The target was an FeS assembly protein from Entomoplasmataceae, or possibly one domain of it.

Target sequence: MIDINDDILLRKILMKHFTEPENSGLKNIANAIIKDAKSQTCADEMKIEILVENNIFKEINFEGTACAVATSSADIFFNLIKNKSLEDTKKIIYQYQNFLNTGDLSEIDLLEDLVVFKNINKQKNRILCANLAIEAINEIIE

Starting minibinder sequence (63 residues): NDDEDNADDAAEFRSDAREIAREYLEYRRRGGPPSRLAARRLEYFFRQFFGMTPADIERLARQ

In silico complex, binder last:
């Protein structure tokens, strides 16, 4: 478990997913859904490639120019929801968005590494950046 | 107090900034597509948070 009180560790995890995101690079997968996500508050843009098979997220890739928060939130979130059902992903989205907006830690185990964003709720413009990729995935589920 | 919130963000990353700048130089030295992309991301980061150019990042890393 990540020590949520170790702010240096949380920042290191965040920066690693920013500089070396695991899901960066579109693969041009046949029958994948393409979502363009664009922030209203900053110049962040990303293109997201999503393969859903049998209501399971099988592959998720992205590219684009985005800030550290938007990029790392997307990468960590995509790692979490890969091989999850659309229904389970809906539960994760709900809890993460609640966590970002309120700081509520009651479902910390469901969020896994997304807890690195625990201090983002104090900065409303950063909440929007963290949510960029989440909203794009939510459009597929809803 | 929007100015205070921004100052807190800059201060939080400022303590790590020299280490991150050294990572930037390492990515540039290593080369190859993943490292070049990481370096470009760090250039964007330093410009956004600190108003720094690549030359400024190099100077910070060497301190």
């Amino acid at each position: 478990m990540i020590d949520i009180n170790d702010d240096i560790l949380l920042r290191k995890i965040l920066m690693k997913h920013f500089t070396e995101p695991e899901n960066s690079g579109l693969k041009n997968i046949a029958n994948a859904i393409i979502k363009d996500a664009k922030s209203q508050t900053c110049a962040d843009e990303m293109k997201i490639e999503i393969l859903v098979e049998n209501n399971i997220f099988k592959e998720i890739n992205f590219e684009g120019t985005a800030c550290a928060v938007a990029t790392s939130s997307a990468d960590i979130f995509f790692n979490l929801i890969k091989n999850k059902s659309l229904e389970d992903t809906k539960k994760i989205i709900y809890q993460y968005q609640n966590f970002l907006n309120t700081g509520d830690l009651s479902e910390i185990d469901l969020l896994e590494d997304l807890v690195v964003f625990k201090n983002i709720n104090k900065q409303k413009n950063r909440i929007l950046c963290a949510n960029l990729a989440i909203e794009a995935i939510n459009e597929i589920i809803e | 107090n929007d100015d205070e919130d921004n100052a807190d963000d800059a201060a939080e990353f400022r303590s790590d900034a020299r280490e991150i700048a050294r990572e930037y130089l390492e990515y540039r030295r290593r080369g190859g597509p993943p490292s070049r992309l990481a370096a470009r991301r760090l250039e964007y980061f330093f410009r956004q948070f600190f108003g720094m150019t690549p030359a400024d990042i190099e100077r910070l890393a060497r301190q």

The site was mainly helical. One stretch of the target presented the basic R11, the nonpolar L14, M15 and F18, and the polar T19, before running into a loop containing E20, P21 and S24. Two other segments, one around C67 to V69 and one around Q123 to R126, completed the surface.

The starting binder met this site with two helices. Helix 1 contributed D9, E12, F13, D16, I20 and Y27, and helix 2 contributed A38, R41, L42, Y44, F45 and F49. Structures and binding changes alike came from a prediction model's assessment of each variant's interface, not from measurement. In each round, mutations were made on the running best and the variant was compared with it.

## Round 1: D16N

D16N, in helix 1, ranked far lower than the starting design and was discarded. The aspartate had rested against the target's R11 and formed a salt bridge with it, whereas the variant could not be placed reliably on the target. Asparagine is nearly the same size but neutral, so the result suggests that the negative charge was what mattered.

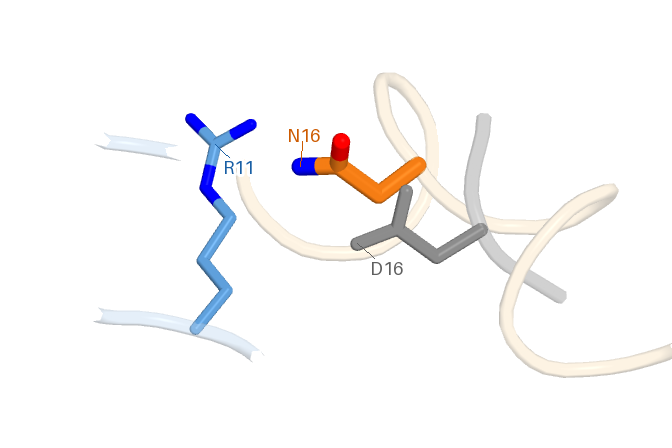
D16N beside the target's R11, with the old side chain gray, the new one orange and target residues blue. Dashes in these pictures mark polar contacts in a single prediction; the description keeps to bonds found in a majority of the models.

## Round 2: L37S+A38Q+R41M

The helix 2 combination L37S+A38Q+R41M was predicted to weaken binding greatly and was not kept. Binder L37 had only grazed target S24, but A38 had sat against target T19. Binder R41 had lain on the target's F18 and P21 while hydrogen bonding to the F18 backbone and to S24. No dependable complex emerged for the variant. Methionine cannot replace those hydrogen bonds, and glutamine may have crowded the alanine's position, but the effects could not be separated.

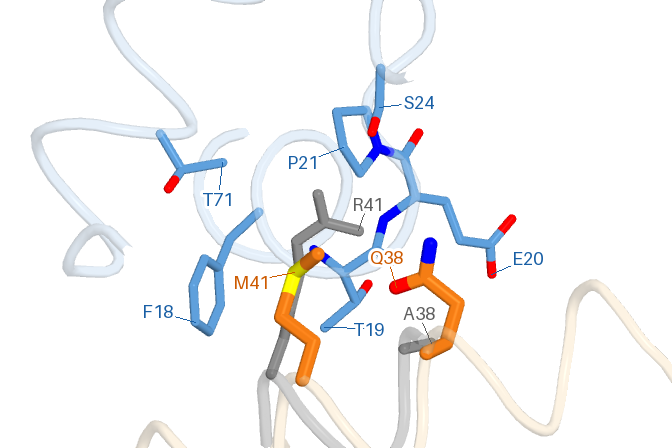
R41M and A38Q laid onto the earlier pose, near the target's F18, T19, P21 and S24.

## Round 3: D8L

D8L ranked higher and became the running best. The aspartate in helix 1 had made no consistent contact, while leucine packed against the target's Q123, and binder N6 gained a hydrogen bond to target R126. Glutamine has a nonpolar stem beneath its amide, which may have given the leucine a suitable surface.

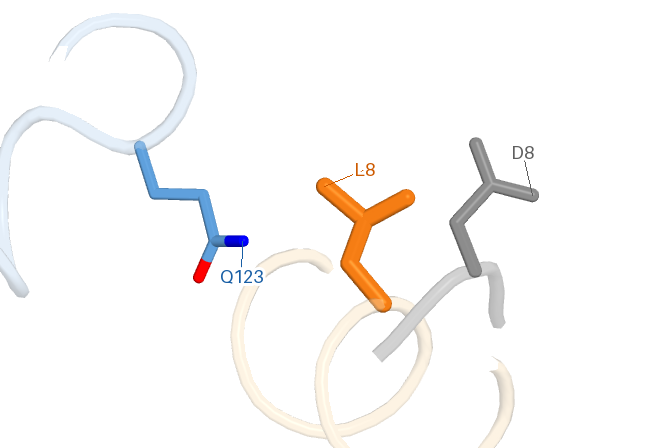
D8L and the target's Q123.

## Round 4: D5L+E12D+R41V

With D5L+E12D+R41V, the design ranked far worse, and the running best stood. In helix 1, D5 had hydrogen bonded to target N125 and E12 had shared a backbone hydrogen bond with target R11. In helix 2, R41 had covered the target's F18 and P21. The variant had no convincing bound arrangement. This was a second large drop involving R41, which hinted at a role for its long side chain, although other mutations accompanied it both times.

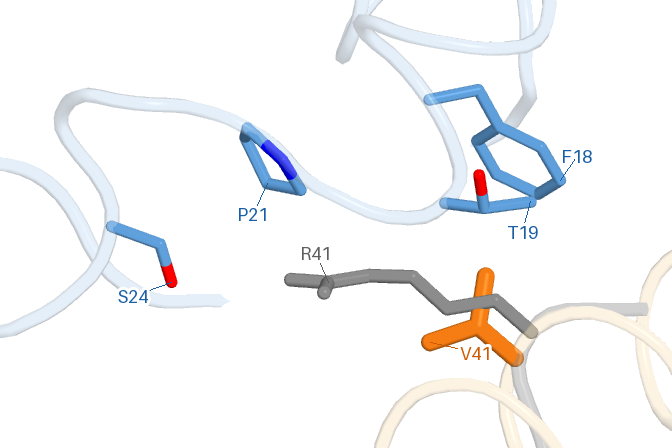
R41V laid onto the earlier pose, with the target's F18, T19, P21 and S24.

## Round 5: F13R

F13R was predicted to diminish binding and was dropped. The helix 1 phenylalanine had nestled among the target's R11, L14 and M15, but arginine found no lasting partner. The binder also shifted, so that its D5, N6 and L8 lost their respective contacts with the target's N125, R126 and Q123. A positive charge probably suited neither the nonpolar patch nor the target arginine beside it.

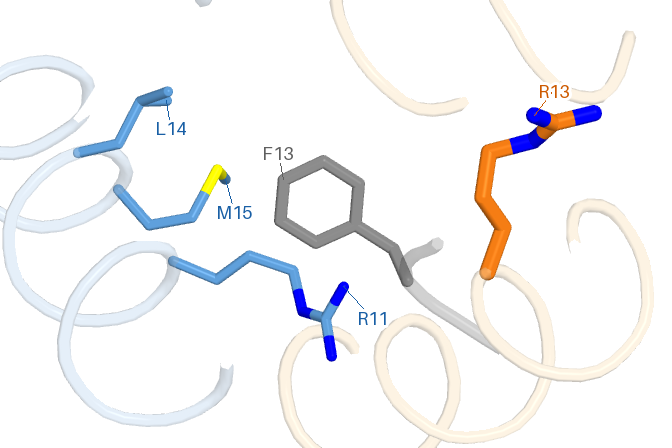
F13R with the target's R11, L14 and M15.

## Round 6: F49N

F49N, in helix 2, ranked better and was carried forward with D8L. The phenylalanine had by now only brushed the target's R126, and asparagine held no stable contact at this stage. Elsewhere, binder Y44 gained packing against target T65 and binder F45 against target A68, while the binder's D5 and N6 lost their hydrogen bonds and L8 its packing. Removing a bulky, little-used ring may have let helix 2 settle, but this mixed exchange did not clearly explain the gain.

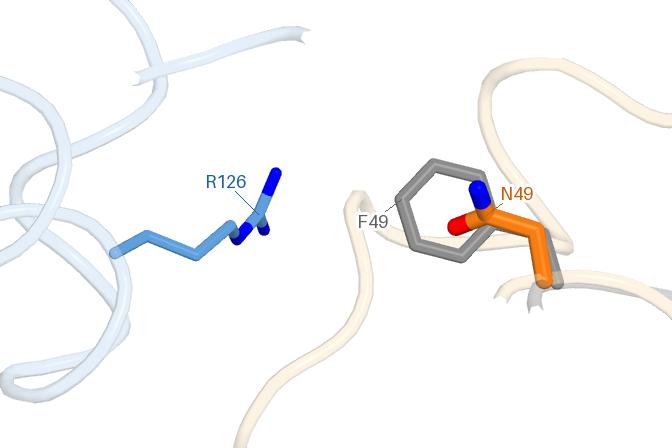
F49N and the target's R126.

## Round 7: E4K+F13H+L42F

A large loss of binding was predicted for E4K+F13H+L42F, which was set aside. Binder E4 had lacked a regular partner, but F13 had occupied the target's R11, L14 and M15 patch, and binder L42 had leaned on target T19. The variant's position on the target was uncertain. A more polar ring at position 13 or extra bulk at 42 could have been responsible, and the charge reversal at 4 could not be excluded.

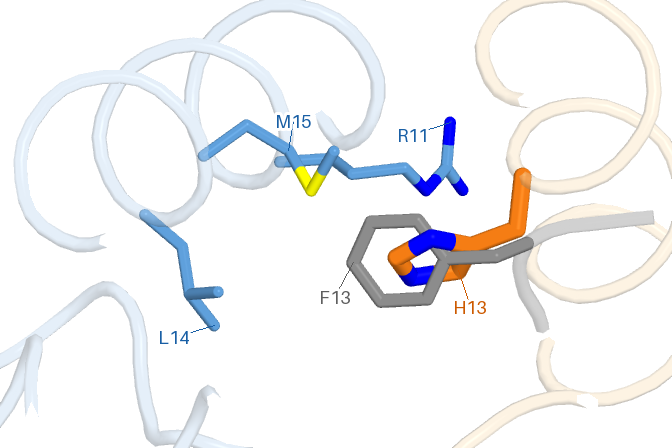
F13H with the target's R11, L14 and M15.

## Round 8: Y44R

Y44R ranked lower and was not retained. From helix 2, the tyrosine had packed against the target's T65 and C67, whereas arginine merely skimmed target A66. The cost may have come from the lost packing, from adding a positive charge near these uncharged residues, or from both.

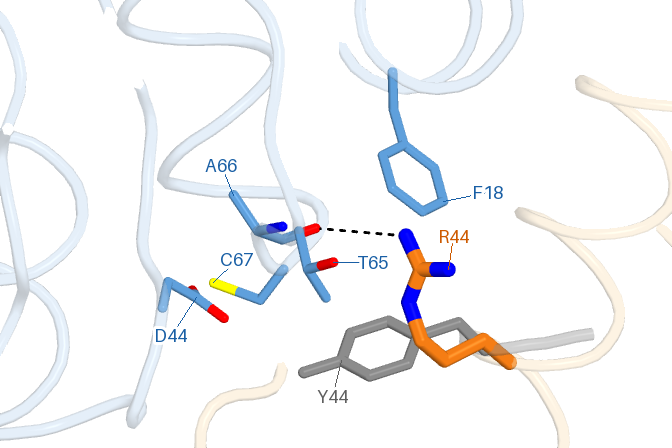
Y44R near the target's T65, A66 and C67.

## Round 9: S15R

The helix 1 mutation S15R ranked worse, leaving the running best unchanged. Serine had made glancing contact with the target's R11, and the new arginine made none that persisted. So small a difference in contacts explained little, though repulsion between the two arginines is plausible.

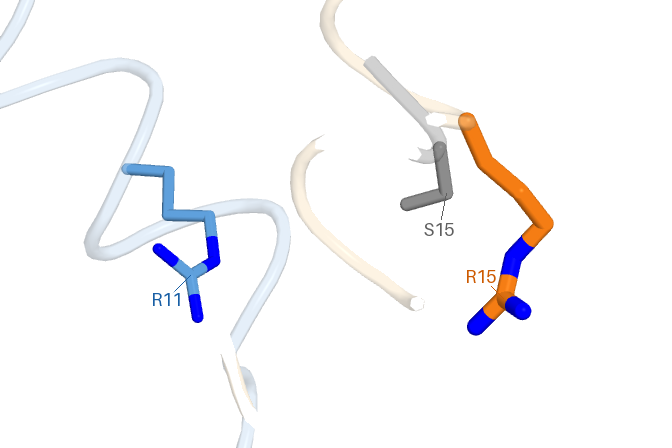
S15R and the target's R11.

## Round 10: F45M

F45M was predicted to weaken binding and was discarded. The helix 2 phenylalanine had spanned the target's M15, F18 and A68, and methionine kept only the first two. Binder E12 also lost its backbone hydrogen bond with target R11, while binder N6 gained one with target R126. A flexible chain apparently filled this nonpolar site less well than a broad ring.

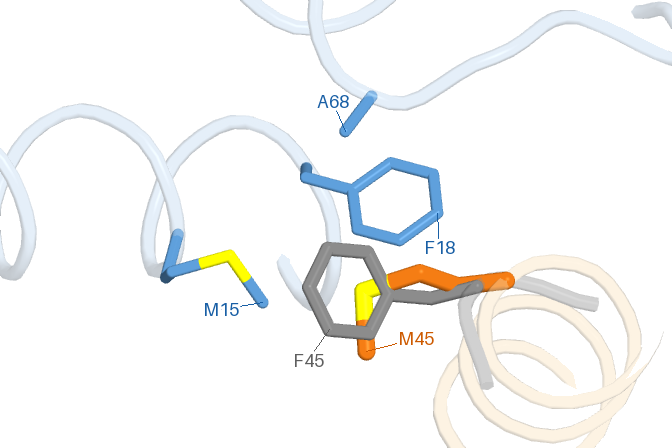
F45M among the target's M15, F18 and A68.

## Round 11: D2P+D9Q+Y44V

Together, D2P+D9Q+Y44V were predicted to boost binding, and all three entered the running best. Proline, which often suits the start of a helix, lightly touched target N125, where binder D2 had made no regular contact. Position 9 exchanged a salt bridge with target R126 for a hydrogen bond, and V44 gave up the tyrosine's packing against the target's T65 and C67.

The binder shifted as well. Its D5 now lay against target Q123 and hydrogen bonded to the backbone and side chain of target N125, while its R41 lost a hydrogen bond to target S24. No single mutation could be credited, but the tyrosine's contacts were evidently dispensable in this combination.

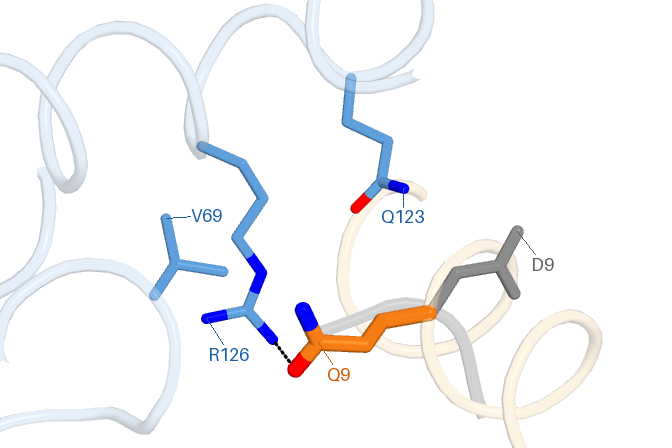
D9Q with the target's V69, Q123 and R126.

## Round 12: N1L

N1L left the ranking essentially unchanged and was not adopted. The asparagine, in the loop at the binder's amino terminus, had scarcely reached target N125, and leucine had no sustained contact. This position seemed too peripheral for the exchange to matter.

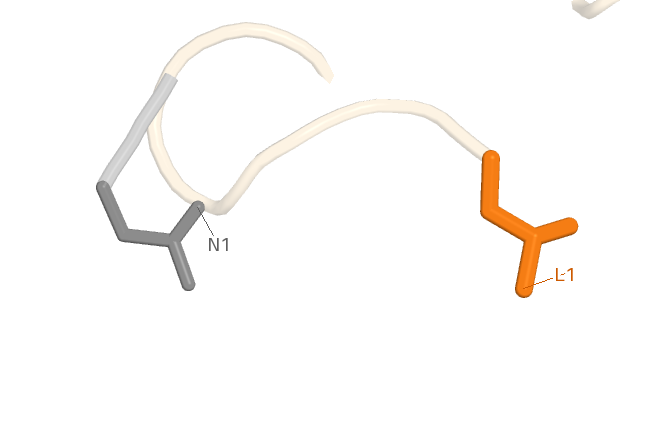
N1L, with the old binder laid onto the new pose and no target residue close enough to draw.

## Round 13: F45I

F45I ranked far lower, so the phenylalanine stayed. Its ring had contacted the target's M15, F18 and A68, and with isoleucine no trustworthy complex was predicted. Isoleucine is nonpolar too, but it is shorter and branches close to the backbone. Taken with F45M, this suggested that the site favored the reach and flat shape of the ring, beyond hydrophobicity alone.

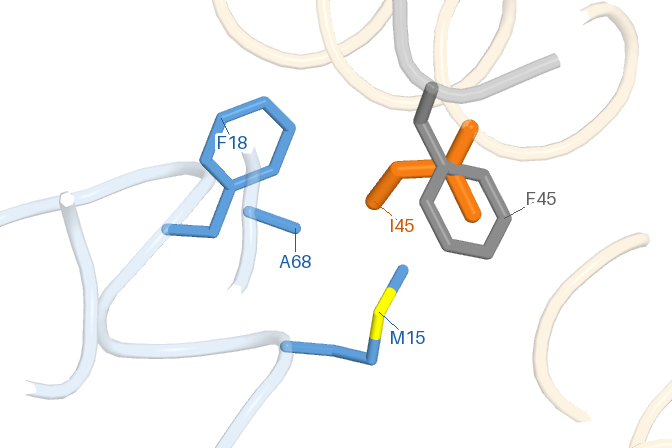
F45I among the target's M15, F18 and A68.

## Round 14: Q9F

Q9F was predicted to strengthen binding and became the running best. Glutamine had hydrogen bonded to the target's R126, whereas phenylalanine packed against both R126 and target V69. Binder P2 also settled onto target N125, although binder S15 lost a hydrogen bond to target R11 and binder E19 a salt bridge with target K12. An aromatic ring can cover a valine while lying along an arginine, which may explain its advantage here.

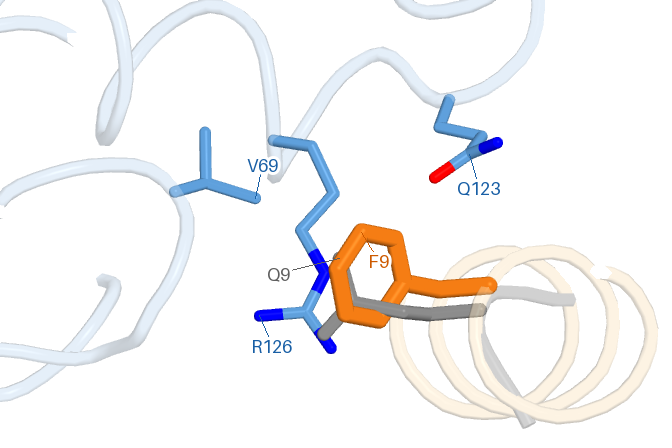
Q9F with the target's V69, Q123 and R126.

## Round 15: F9Y

Adding a hydroxyl through F9Y gave a variant that ranked worse and was not kept. Tyrosine preserved the contacts with the target's V69 and R126 and added one with Q123, but binder P2 no longer packed against target N125. The hydroxyl may have been awkward to accommodate, displacing the start of helix 1.

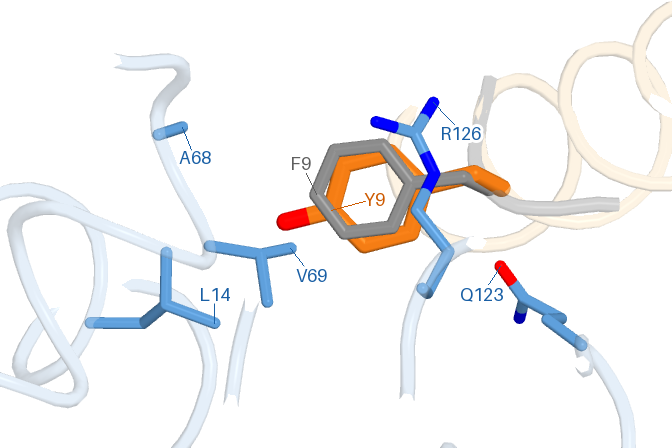
F9Y near the target's L14, A68, V69, Q123 and R126.

## Round 16: P2A+E12D+S15T

The helix 1 combination P2A+E12D+S15T ranked lower and was dropped. Alanine only brushed target N125, where proline had packed. The shorter D12 retained the backbone hydrogen bond with target R11 but lost the glutamate's bond to target Q123. Binder T15 gained a hydrogen bond to R11, which serine had only grazed, and binder E19 regained its salt bridge with target K12. These gains apparently did not offset the losses, though no mutation was tested alone.

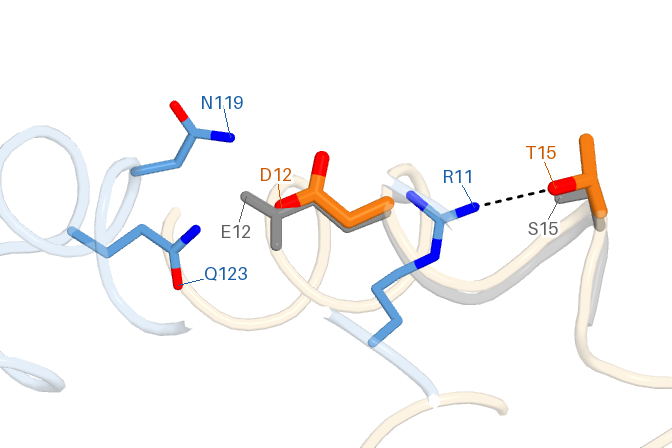
E12D and S15T with the target's R11, N119 and Q123.

## The best design and the target's preferences

The best design was that of round 14, which carried D2P+D8L+D9F+Y44V+F49N relative to the start. It ranked far higher than the starting design, and its interface was predicted with confidence.

Final sequence: NPDEDNALFAAEFRSDAREIAREYLEYRRRGGPPSRLAARRLEVFFRQNFGMTPADIERLARQ

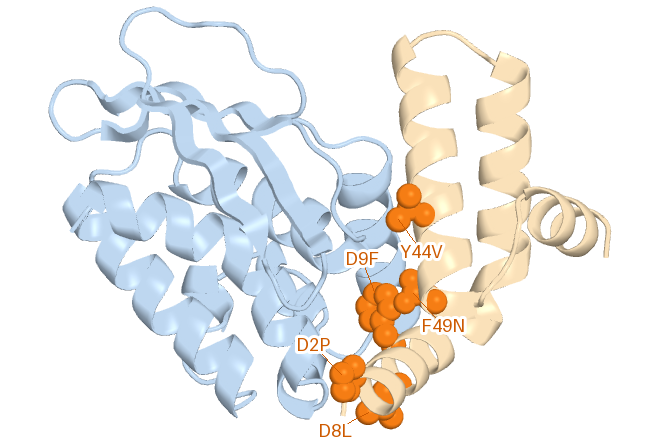
The final complex, with the target pale blue, the binder pale orange and side chains that differ from the start as orange spheres.

The predictions favored a binder built around three phenylalanines and an acid. Binder F13 covered the target's R11, L14 and M15, binder F45 the target's M15, F18 and A68, and binder F9 the target's V69 and R126, while binder D16 paired with target R11. The binder's I20, Y27, A38, R41 and L42 extended the interface along the target from M15 to P21, though none was tested by a single mutation.

Near the target's Q123 to R126, the favored design combined packing from its P2 and L8 with hydrogen bonds from its D5, N6, E12 and N49, the last of which reached target R126 in the final complex. It did not need large rings at positions 44 and 49.

The predictions argued most strongly against neutralizing binder position 16 or placing isoleucine at 45, and every combination that replaced R41 or L42 also ranked far worse. They further disfavored methionine at 45, tyrosine in place of phenylalanine at 9, and arginine at 13, 15 or 44, facing a site that already carried several positive charges.